# Editing a nanobody against a SWIM-type domain-containing protein

The target is a SWIM-type domain-containing protein from Achromobacter.

Target sequence: MANTVQITATPKPFVVFLRGLDARVARTKATGMFDDESRYMELGYSQMLAHVQGREDFSRGRDAENVPPLLADVAELASAWVDGWNAAEESIAMAECSCCYDGFGNPCPHHG

Starting nanobody, numbered sequentially along the chain: EVQLVESGGGLVQAGGSLRLSCVASGIDISRQPIAWYRQPPGNERDWVATIYSTFTFYADSVKGRFTVSRDNAKNTLYLQMNSLEPEDTATYYCWDYDNKIWGQGTLVTVSS

Modelled complex:
Amino acid sequence: MANTVQITATPKPFVVFLRGLDARVARTKATGMFDDESRYMELGYSQMLAHVQGREDFSRGRDAENVPPLLADVAELASAWVDGWNAAEESIAMAECSCCYDGFGNPCPHHG
Amino acid sequence: EVQLVESGGGLVQAGGSLRLSCVASGIDISRQPIAWYRQPPGNERDWVATIYSTFTFYADSVKGRFTVSRDNAKNTLYLQMNSLEPEDTATYYCWDYDNKIWGQGTLVTVSS
């Protein structure tokens, strides 16, 4: 199956990177599985991959409404993506100063 | 500060069992995928098992022998290893997908 490649004479071929492709492939694989346990595991794997994509999209500056089109039409994948995005945002806040958000004046053990 | 600390490694006879622990701080492991990897001597790190939400995933080489779990109250990830084989000899690491943080590792040696 040929994808369209930009016709520029000297650079290496343009490669299309599709956010969420690995999660969508895993979801499609799951729909073809007959074994219930294997299908359940592959569905979960697809959701985990969507979560990871959400985390990476956060770190690259994408907003929470920018759900990848490949994930958006499957509620479980879209939700997992948003969870990953939110988890990444919360992790940065925690890593910067997990004990300084206490508004009652208790100093953080690490920076007073 | 995000930190993962593995423990429970040691020397065990083939056919034996061992339980590894990974205590996390600075993150809430109940809200993100977290994994065990292992690095056999002189080799790259290989994925072993992941837990995400209610899902658990295993490399083919450990299915049926290893069980990943977590205790959310203790913010601790576990790896129960049964029917150990010499090829399971490795340093075992836990991995935080969201922060891309490794623990320091715990060495497991399986003797024949």
């Amino acid at each position: 199956m040929a994808n369209t490649v930009q016709i520029t004479a000297t650079p290496k071929p343009f490669v299309v990177f599709l956010r969420g492709l690995d999660a969508r492939v895993a979801r499609t694989k799951a729909t073809g599985m007959f074994d219930d346990e294997s299908r359940y595991m592959e569905l979960g794997y697809s959701q985990m991959l969507a979560h990871v994509q959400g985390r990476e999209d956060f770190s690259r500056g994408r907003d929470a409404e920018n759900v990848p089109p490949l994930l958006a039409d499957v509620a479980e994948l879209a939700s997992a993506w948003v969870d990953g995005w939110n988890a990444a945002e919360e992790s940065i806040a925690m890593a910067e100063c997990s004990c300084c958000y206490d508004g009652f004046g208790n100093p953080c053990p690490h920076h007073g | 500060e995000v930190q993962l600390v593995e423990s429970g490694g040691g020397l065990v006879q083939a056919g034996g069992s061992l339980r590894l622990s990974c205590v996390a701080s600075g993150i809430d492991i109940s809200r993100q995928p977290i994994a065990w990897y292992r690095q056999p001597p002189g080799n790259e790190r290989d994925w072993v098992a992941t837990i995400y939400s209610t899902f658990t995933f295993y490399a083919d080489s450990v299915k049926g022998r290893f069980t990943v779990s977590r205790d959310n109250a203790k913010n601790t990830l576990y790896l129960q290893m049964n029917s150990l084989e010499p090829e399971d000899t490795a340093t075992y690491y836990c991995w935080d997908y969201d922060n891309k943080i490794w623990g320091q590792g715990t060495l497991v040696t399986v003797s024949s």

Every structure here is predicted, and every binding outcome is inferred from those models rather than measured.

## F55Y/N99Q

With F55Y/N99Q, predicted affinity decreases. In the starting design, CDR2's Phe55 rests against the target's helical Tyr40, Gly44 and Gln47, while CDR3's Asn99 only grazes target Arg55 and Ser91. The candidate has no reliable pose, so neither the added hydroxyl nor the longer amide can be singled out. The start remains the incumbent.

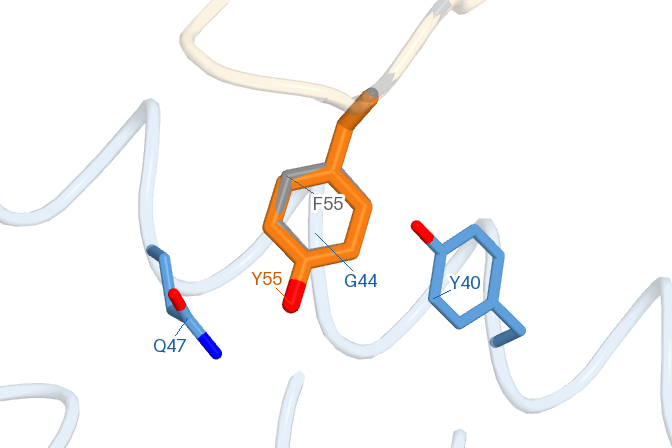
F55Y overlaid on the earlier pose, with the old side chain gray, the new one orange, and target Tyr40, Gly44 and Gln47 blue. Only one of the repeated predictions is pictured each time, with dashes for its possible hydrogen bonds; only those that persist from model to model count as bonds in the text.

## Y52F/F57E

The CDR2 pair Y52F/F57E is predicted to weaken binding and is dropped. Binder Tyr52 lies against target Gln47, Met48 and His51, and binder Phe57 covers target Gly44, Tyr45 and Met48. No dependable pose emerges. Placing a charge on that largely nonpolar patch is a plausible cost, though the lost hydroxyl may also matter.

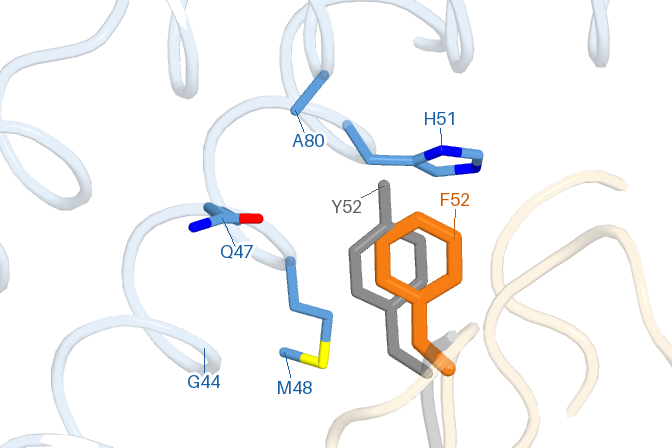
Y52F overlaid on the earlier pose, near target Gln47, Met48 and His51.

## G26R/R31K

The modelled interaction gets stronger with G26R/R31K, which becomes the incumbent. CDR1's Gly26 hardly reached target Met94, whereas the long Arg26 lies against target Tyr101 and hydrogen-bonds to the backbone of Cys100 and Tyr101. As the pose shifts, binder position 31 trades a salt bridge with target Glu90 for a hydrogen bond from its own backbone to target His51. Either edit could supply the gain.

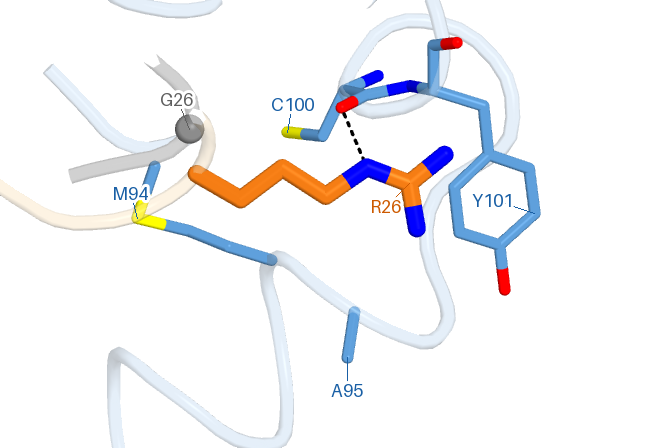
G26R beside target Met94, Ala95, Cys100 and Tyr101.

## R26S/K31Q

R26S/K31Q is predicted to be very damaging, and the incumbent stays. Both CDR1 positions lose a positive charge, and serine probably cannot span the distance to target Cys100 and Tyr101. Without a trustworthy pose, that explanation remains tentative.

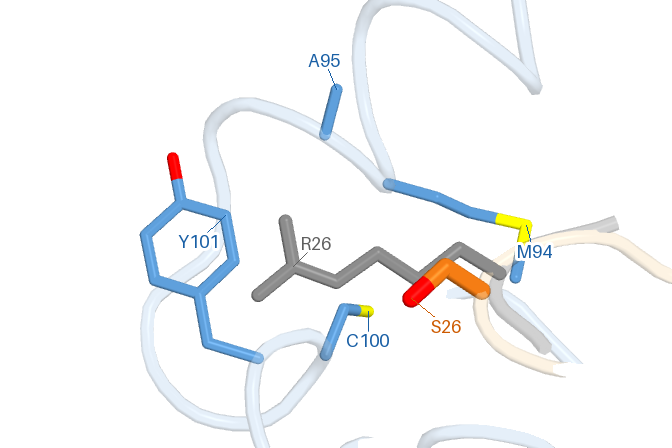
R26S overlaid on the earlier pose, near target Cys100 and Tyr101.

## P33F/F55W

Predicted affinity increases with P33F/F55W, and both edits are carried forward. In CDR1, Pro33 touched target Met48 and His51; Phe33 now meets Met48, Val52 and Arg55. Binder Trp55 retains target Tyr40 and Gly44, adds Met41, and hydrogen-bonds to Tyr40's backbone. Larger rings may cover this helical face better, although the credit cannot be divided.

The pose also shifts, bringing binder Val2 against target Ala95, binder Asp98 against target Ala88, and binder Gln32 into a hydrogen bond with target Ser91.

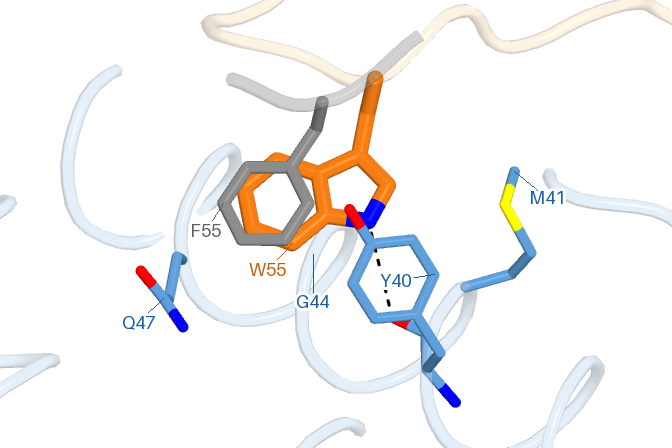
F55W against target Tyr40, Met41, Gly44 and Gln47.

## K31W/W55T

K31W/W55T is predicted to weaken binding sharply and is discarded. In the incumbent, binder Lys31 forms a salt bridge with target Glu90 and a backbone hydrogen bond to target Arg55. Tryptophan cannot form that salt bridge, and binder Thr55 offers little surface for target Tyr40 and Met41. Either loss might explain why no reliable pose is found.

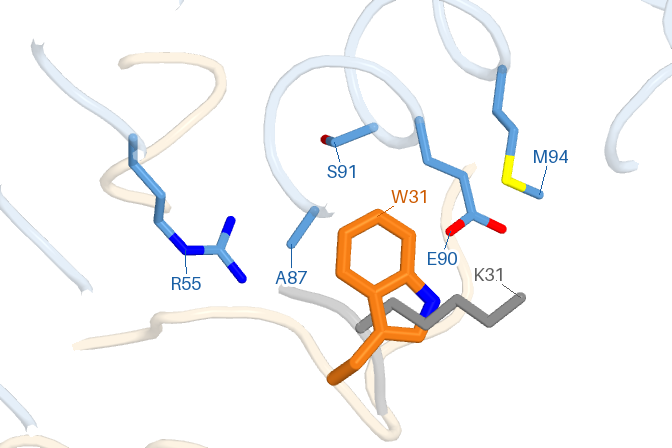
K31W overlaid on the earlier pose, near target Arg55 and Glu90.

## F33I/Y97K

Under F33I/Y97K, the modelled interaction gets much weaker, so the incumbent stands. The binder gives up Phe33's ring and that of CDR3's Tyr97, which touches target Ala9 and Arg55 and hydrogen-bonds to Glu56. Lysine could in principle pair with target Glu56, but might be repelled by neighboring Arg55. The pose is too uncertain to tell.

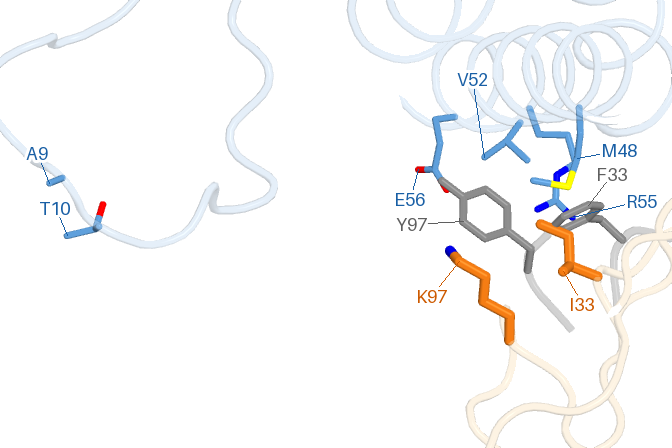
F33I/Y97K with target Ala9, Met48, Val52, Arg55 and Glu56.

## Y97F

Y97F is predicted to be advantageous and becomes the incumbent. Removing the hydroxyl sacrifices the hydrogen bond to target Glu56, and the ring moves from target Ala9 and Arg55 to Thr10, Phe14 and Val52. A plain aromatic ring probably suits these less polar surroundings.

In the shifted pose, framework Tyr37 lies against target Lys12 and hydrogen-bonds to its backbone, while framework Trp47 meets target Pro13. Binder Val2 leaves target Ala95, and binder Trp55 loses its hydrogen bond. One small edit can rearrange distant contacts.

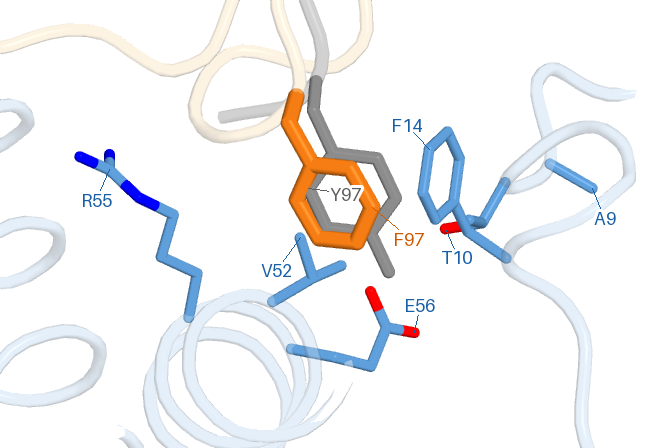
Y97F among target Thr10, Phe14, Val52, Arg55 and Glu56.

## K31R/F33Y

Predicted affinity decreases for K31R/F33Y, which is not kept. Binder Arg31 preserves lysine's interactions, adds a salt bridge to target Asp83 and touches Ala87. Binder Tyr33 keeps phenylalanine's neighbors. Yet the pose shifts, and although binder Thr54 and Trp55 gain hydrogen bonds to target Tyr40, framework Tyr37 loses target Pro11 and Lys12. That loss may outweigh the gains.

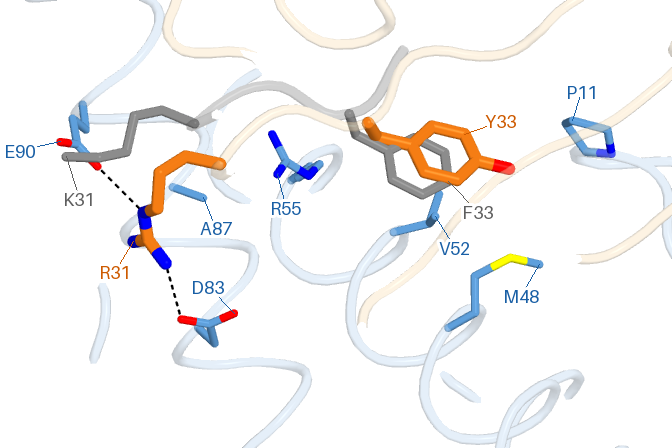
K31R/F33Y with target Met48, Val52, Arg55, Asp83 and Glu90.

## D28Y/Y52V

D28Y/Y52V is predicted to be very harmful and is set aside. CDR1's Asp28 had no stable partner, while Tyr28 reaches target Met94 and Pro107 and hydrogen-bonds to Cys108's backbone. However, binder Val52 retains only target Met48, giving up Gln47 and His51. Binder Lys31 also loses its bond to target Arg55, and binder Phe57 leaves target Met41. The new peripheral contacts seemingly fail to repay thinner central packing.

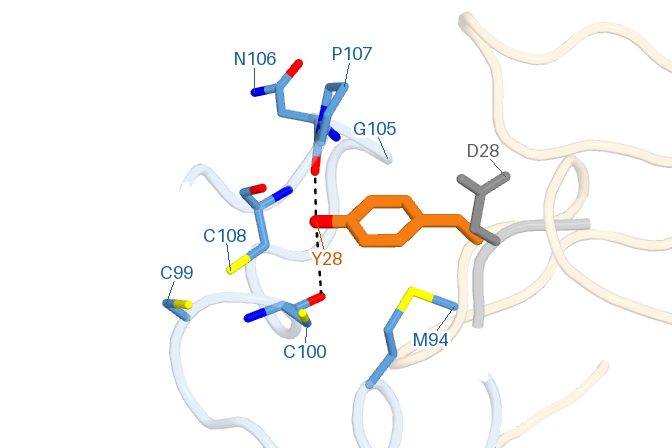
D28Y beside target Met94, Pro107 and Cys108.

## F33Y

On its own, F33Y is predicted to weaken binding greatly, and Phe33 stays. The ring still meets target Met48, Val52 and Arg55, but the pose shifts. Binder Tyr37 loses its hydrogen bond to target Lys12, binder Trp47 leaves target Pro13, and binder Trp95 leaves target Thr8. The hydroxyl apparently disturbs seating on the target's N-terminal loop. The milder decline with K31R/F33Y suggests that Arg31 partly compensated.

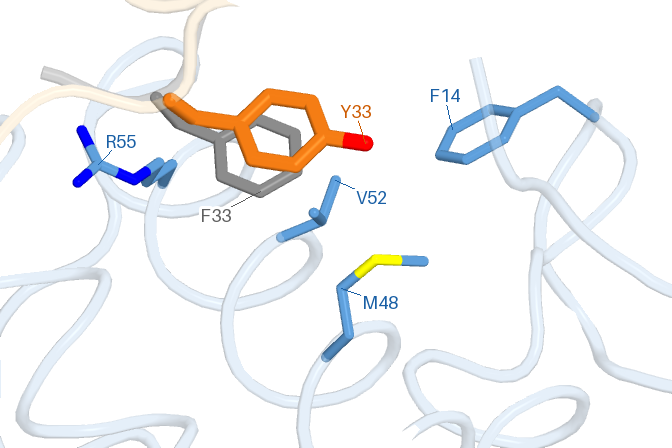
F33Y with target Phe14, Met48, Val52 and Arg55.

## W55F/F97R

The modelled interaction gets far weaker with W55F/F97R, leaving the incumbent in place. Binder position 55 keeps a ring, albeit smaller, while position 97 puts a charge where phenylalanine met target Thr10, Phe14 and Val52. Burying arginine there would probably be costly, but no credible pose is available to check.

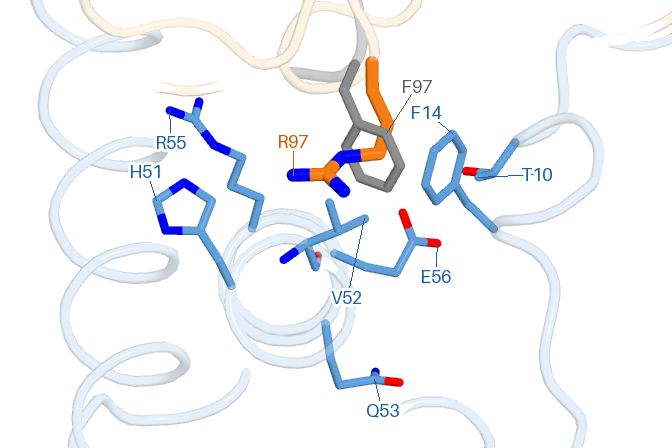
F97R overlaid on the earlier pose, near target Thr10, Phe14, Val52 and Arg55.

## T50I/D98K

With T50I/D98K, predicted affinity decreases steeply, and the pair is rejected. CDR2's position 50 touches target Met48 both before and after. CDR3's Asp98 had formed a salt bridge with target Arg55 and a hydrogen bond with Ser91, whereas Lys98 merely brushes target Tyr45 in a different pose. Charge reversal beside target Arg55 is the likelier cause, though it is not isolated.

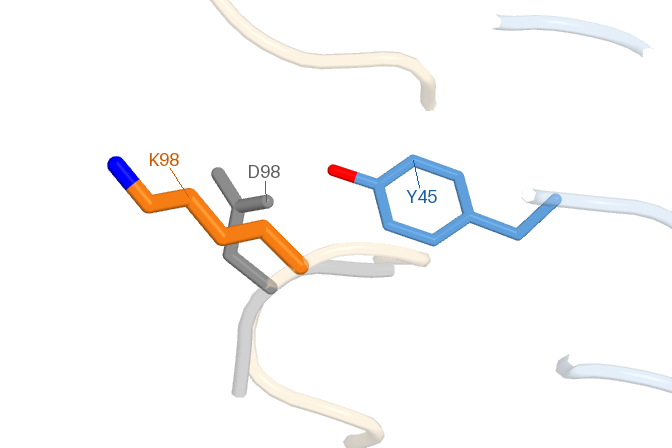
D98K near target Tyr45, with the old binder overlaid on the new pose.

## W55F

W55F is predicted to be tolerated, with essentially no change, so the incumbent keeps Trp55. Phenylalanine covers the same target Tyr40, Met41 and Gly44, and binder Trp95 gains contact with target Thr10. Either ring seems sufficient here, which points to Arg97 as the main problem in W55F/F97R.

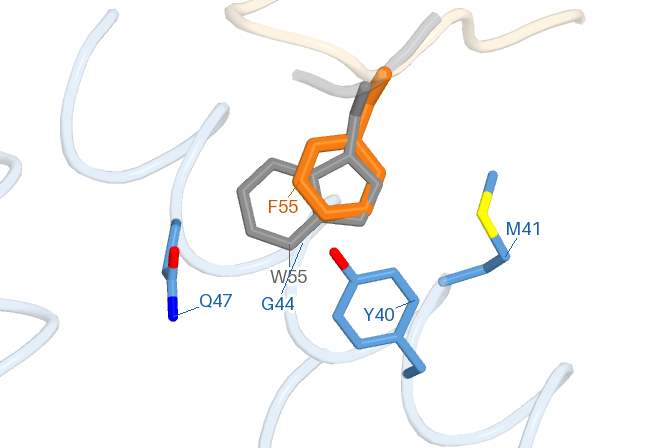
W55F against target Tyr40, Met41, Gly44 and Gln47.

## F33M/F97Y

F33M/F97Y is predicted to be severely damaging and is not adopted. The candidate lacks a dependable pose, whereas an earlier incumbent had one with Tyr97 and differed only in carrying Phe33. This implicates binder Met33, whose flexible chain may be a poor substitute for a ring against target Met48, Val52 and Arg55.

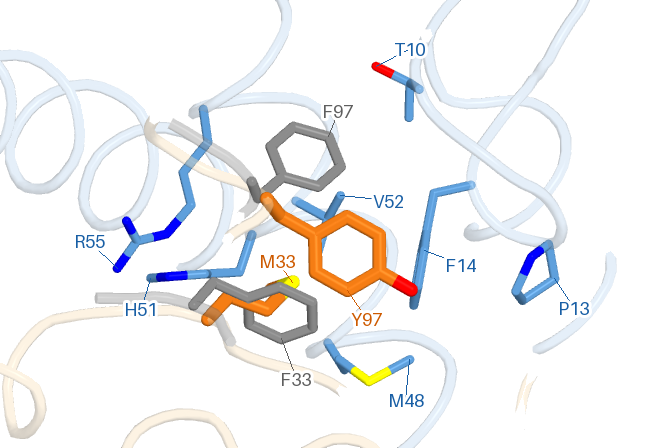
F33M/F97Y overlaid on the earlier pose, near target Thr10, Phe14, Met48, Val52 and Arg55.

## K31P/Y52H

K31P/Y52H is predicted to weaken binding substantially, so the incumbent holds. Binder Pro31 removes the charge paired with target Glu90 and constrains the CDR1 backbone. Binder His52 offers a smaller, more polar ring to target Gln47, Met48 and His51. No pose is convincing enough to separate these effects.

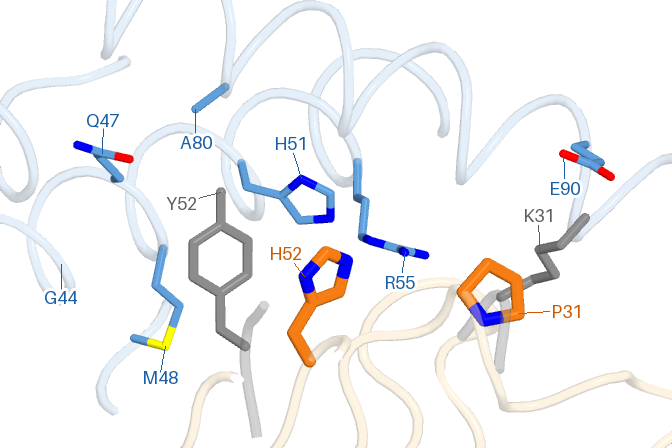
K31P/Y52H overlaid on the earlier pose, near target Gln47, Met48, His51, Arg55 and Glu90.

## W95L

Predicted affinity decreases markedly with W95L, and Trp95 is retained. This CDR3 residue lies across target Thr8, Ala9 and Pro11, while leucine finds no stable partner. The pose shifts: binder Asn99 gains a hydrogen bond to target Ser91, but binder Tyr37 loses target Pro11 and Lys12, and binder Lys31 loses its bond to target Arg55. The broad ring seems to supply reach that leucine lacks.

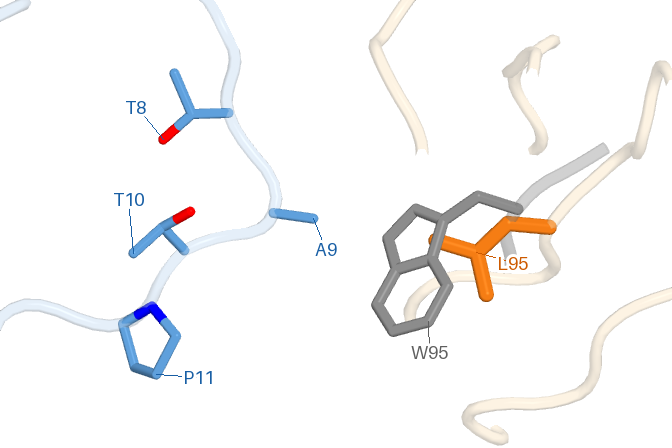
W95L beside target Thr8, Ala9, Thr10 and Pro11.

## What the target wants from a binder

The best design carries G26R/R31K/P33F/F55W/Y97F. Its predicted binding is far stronger than the start's, with a moderately confident interface.

Final sequence: EVQLVESGGGLVQAGGSLRLSCVASRIDISKQFIAWYRQPPGNERDWVATIYSTWTFYADSVKGRFTVSRDNAKNTLYLQMNSLEPEDTATYYCWDFDNKIWGQGTLVTVSS

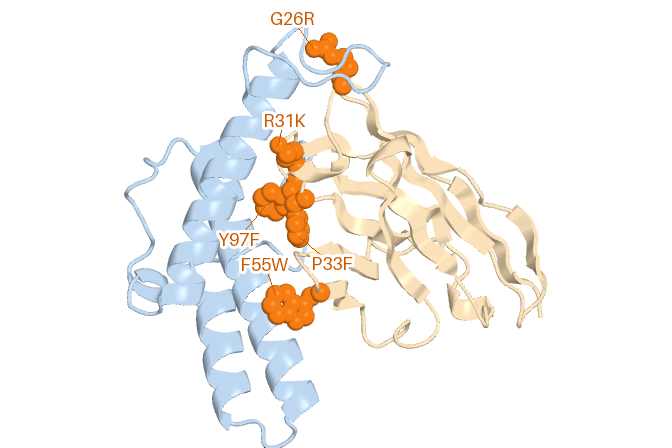
The final complex, with the target pale blue, the binder pale orange, and side chains differing from the start as orange spheres.

The predictions favor aromatic coverage of the target's helical face from Tyr40 to Arg55. On the binder, that means phenylalanine at 33 and either tryptophan or phenylalanine at 55, alongside Tyr52 and Phe57, which were changed only in paired edits. They also favor engaging the target's Thr8–Phe14 loop through binder Trp95 and Phe97, supported by framework Tyr37 and Trp47.

Complementary charges complete the modelled interface: binder Lys31 pairs with target Glu90, binder Asp98 with target Arg55, and binder Lys100 with target Glu56. Binder Arg26 is retained but has no steady contact in the final model.

The predictions argue against adding a hydroxyl at binder 33 or 97, shrinking Trp95 to leucine, or placing arginine at 97. More tentatively, they disfavor replacing the rings at 33, 52, 55 or 57 with nonaromatic side chains, removing the positive charge at 31, and reversing the charge at 98.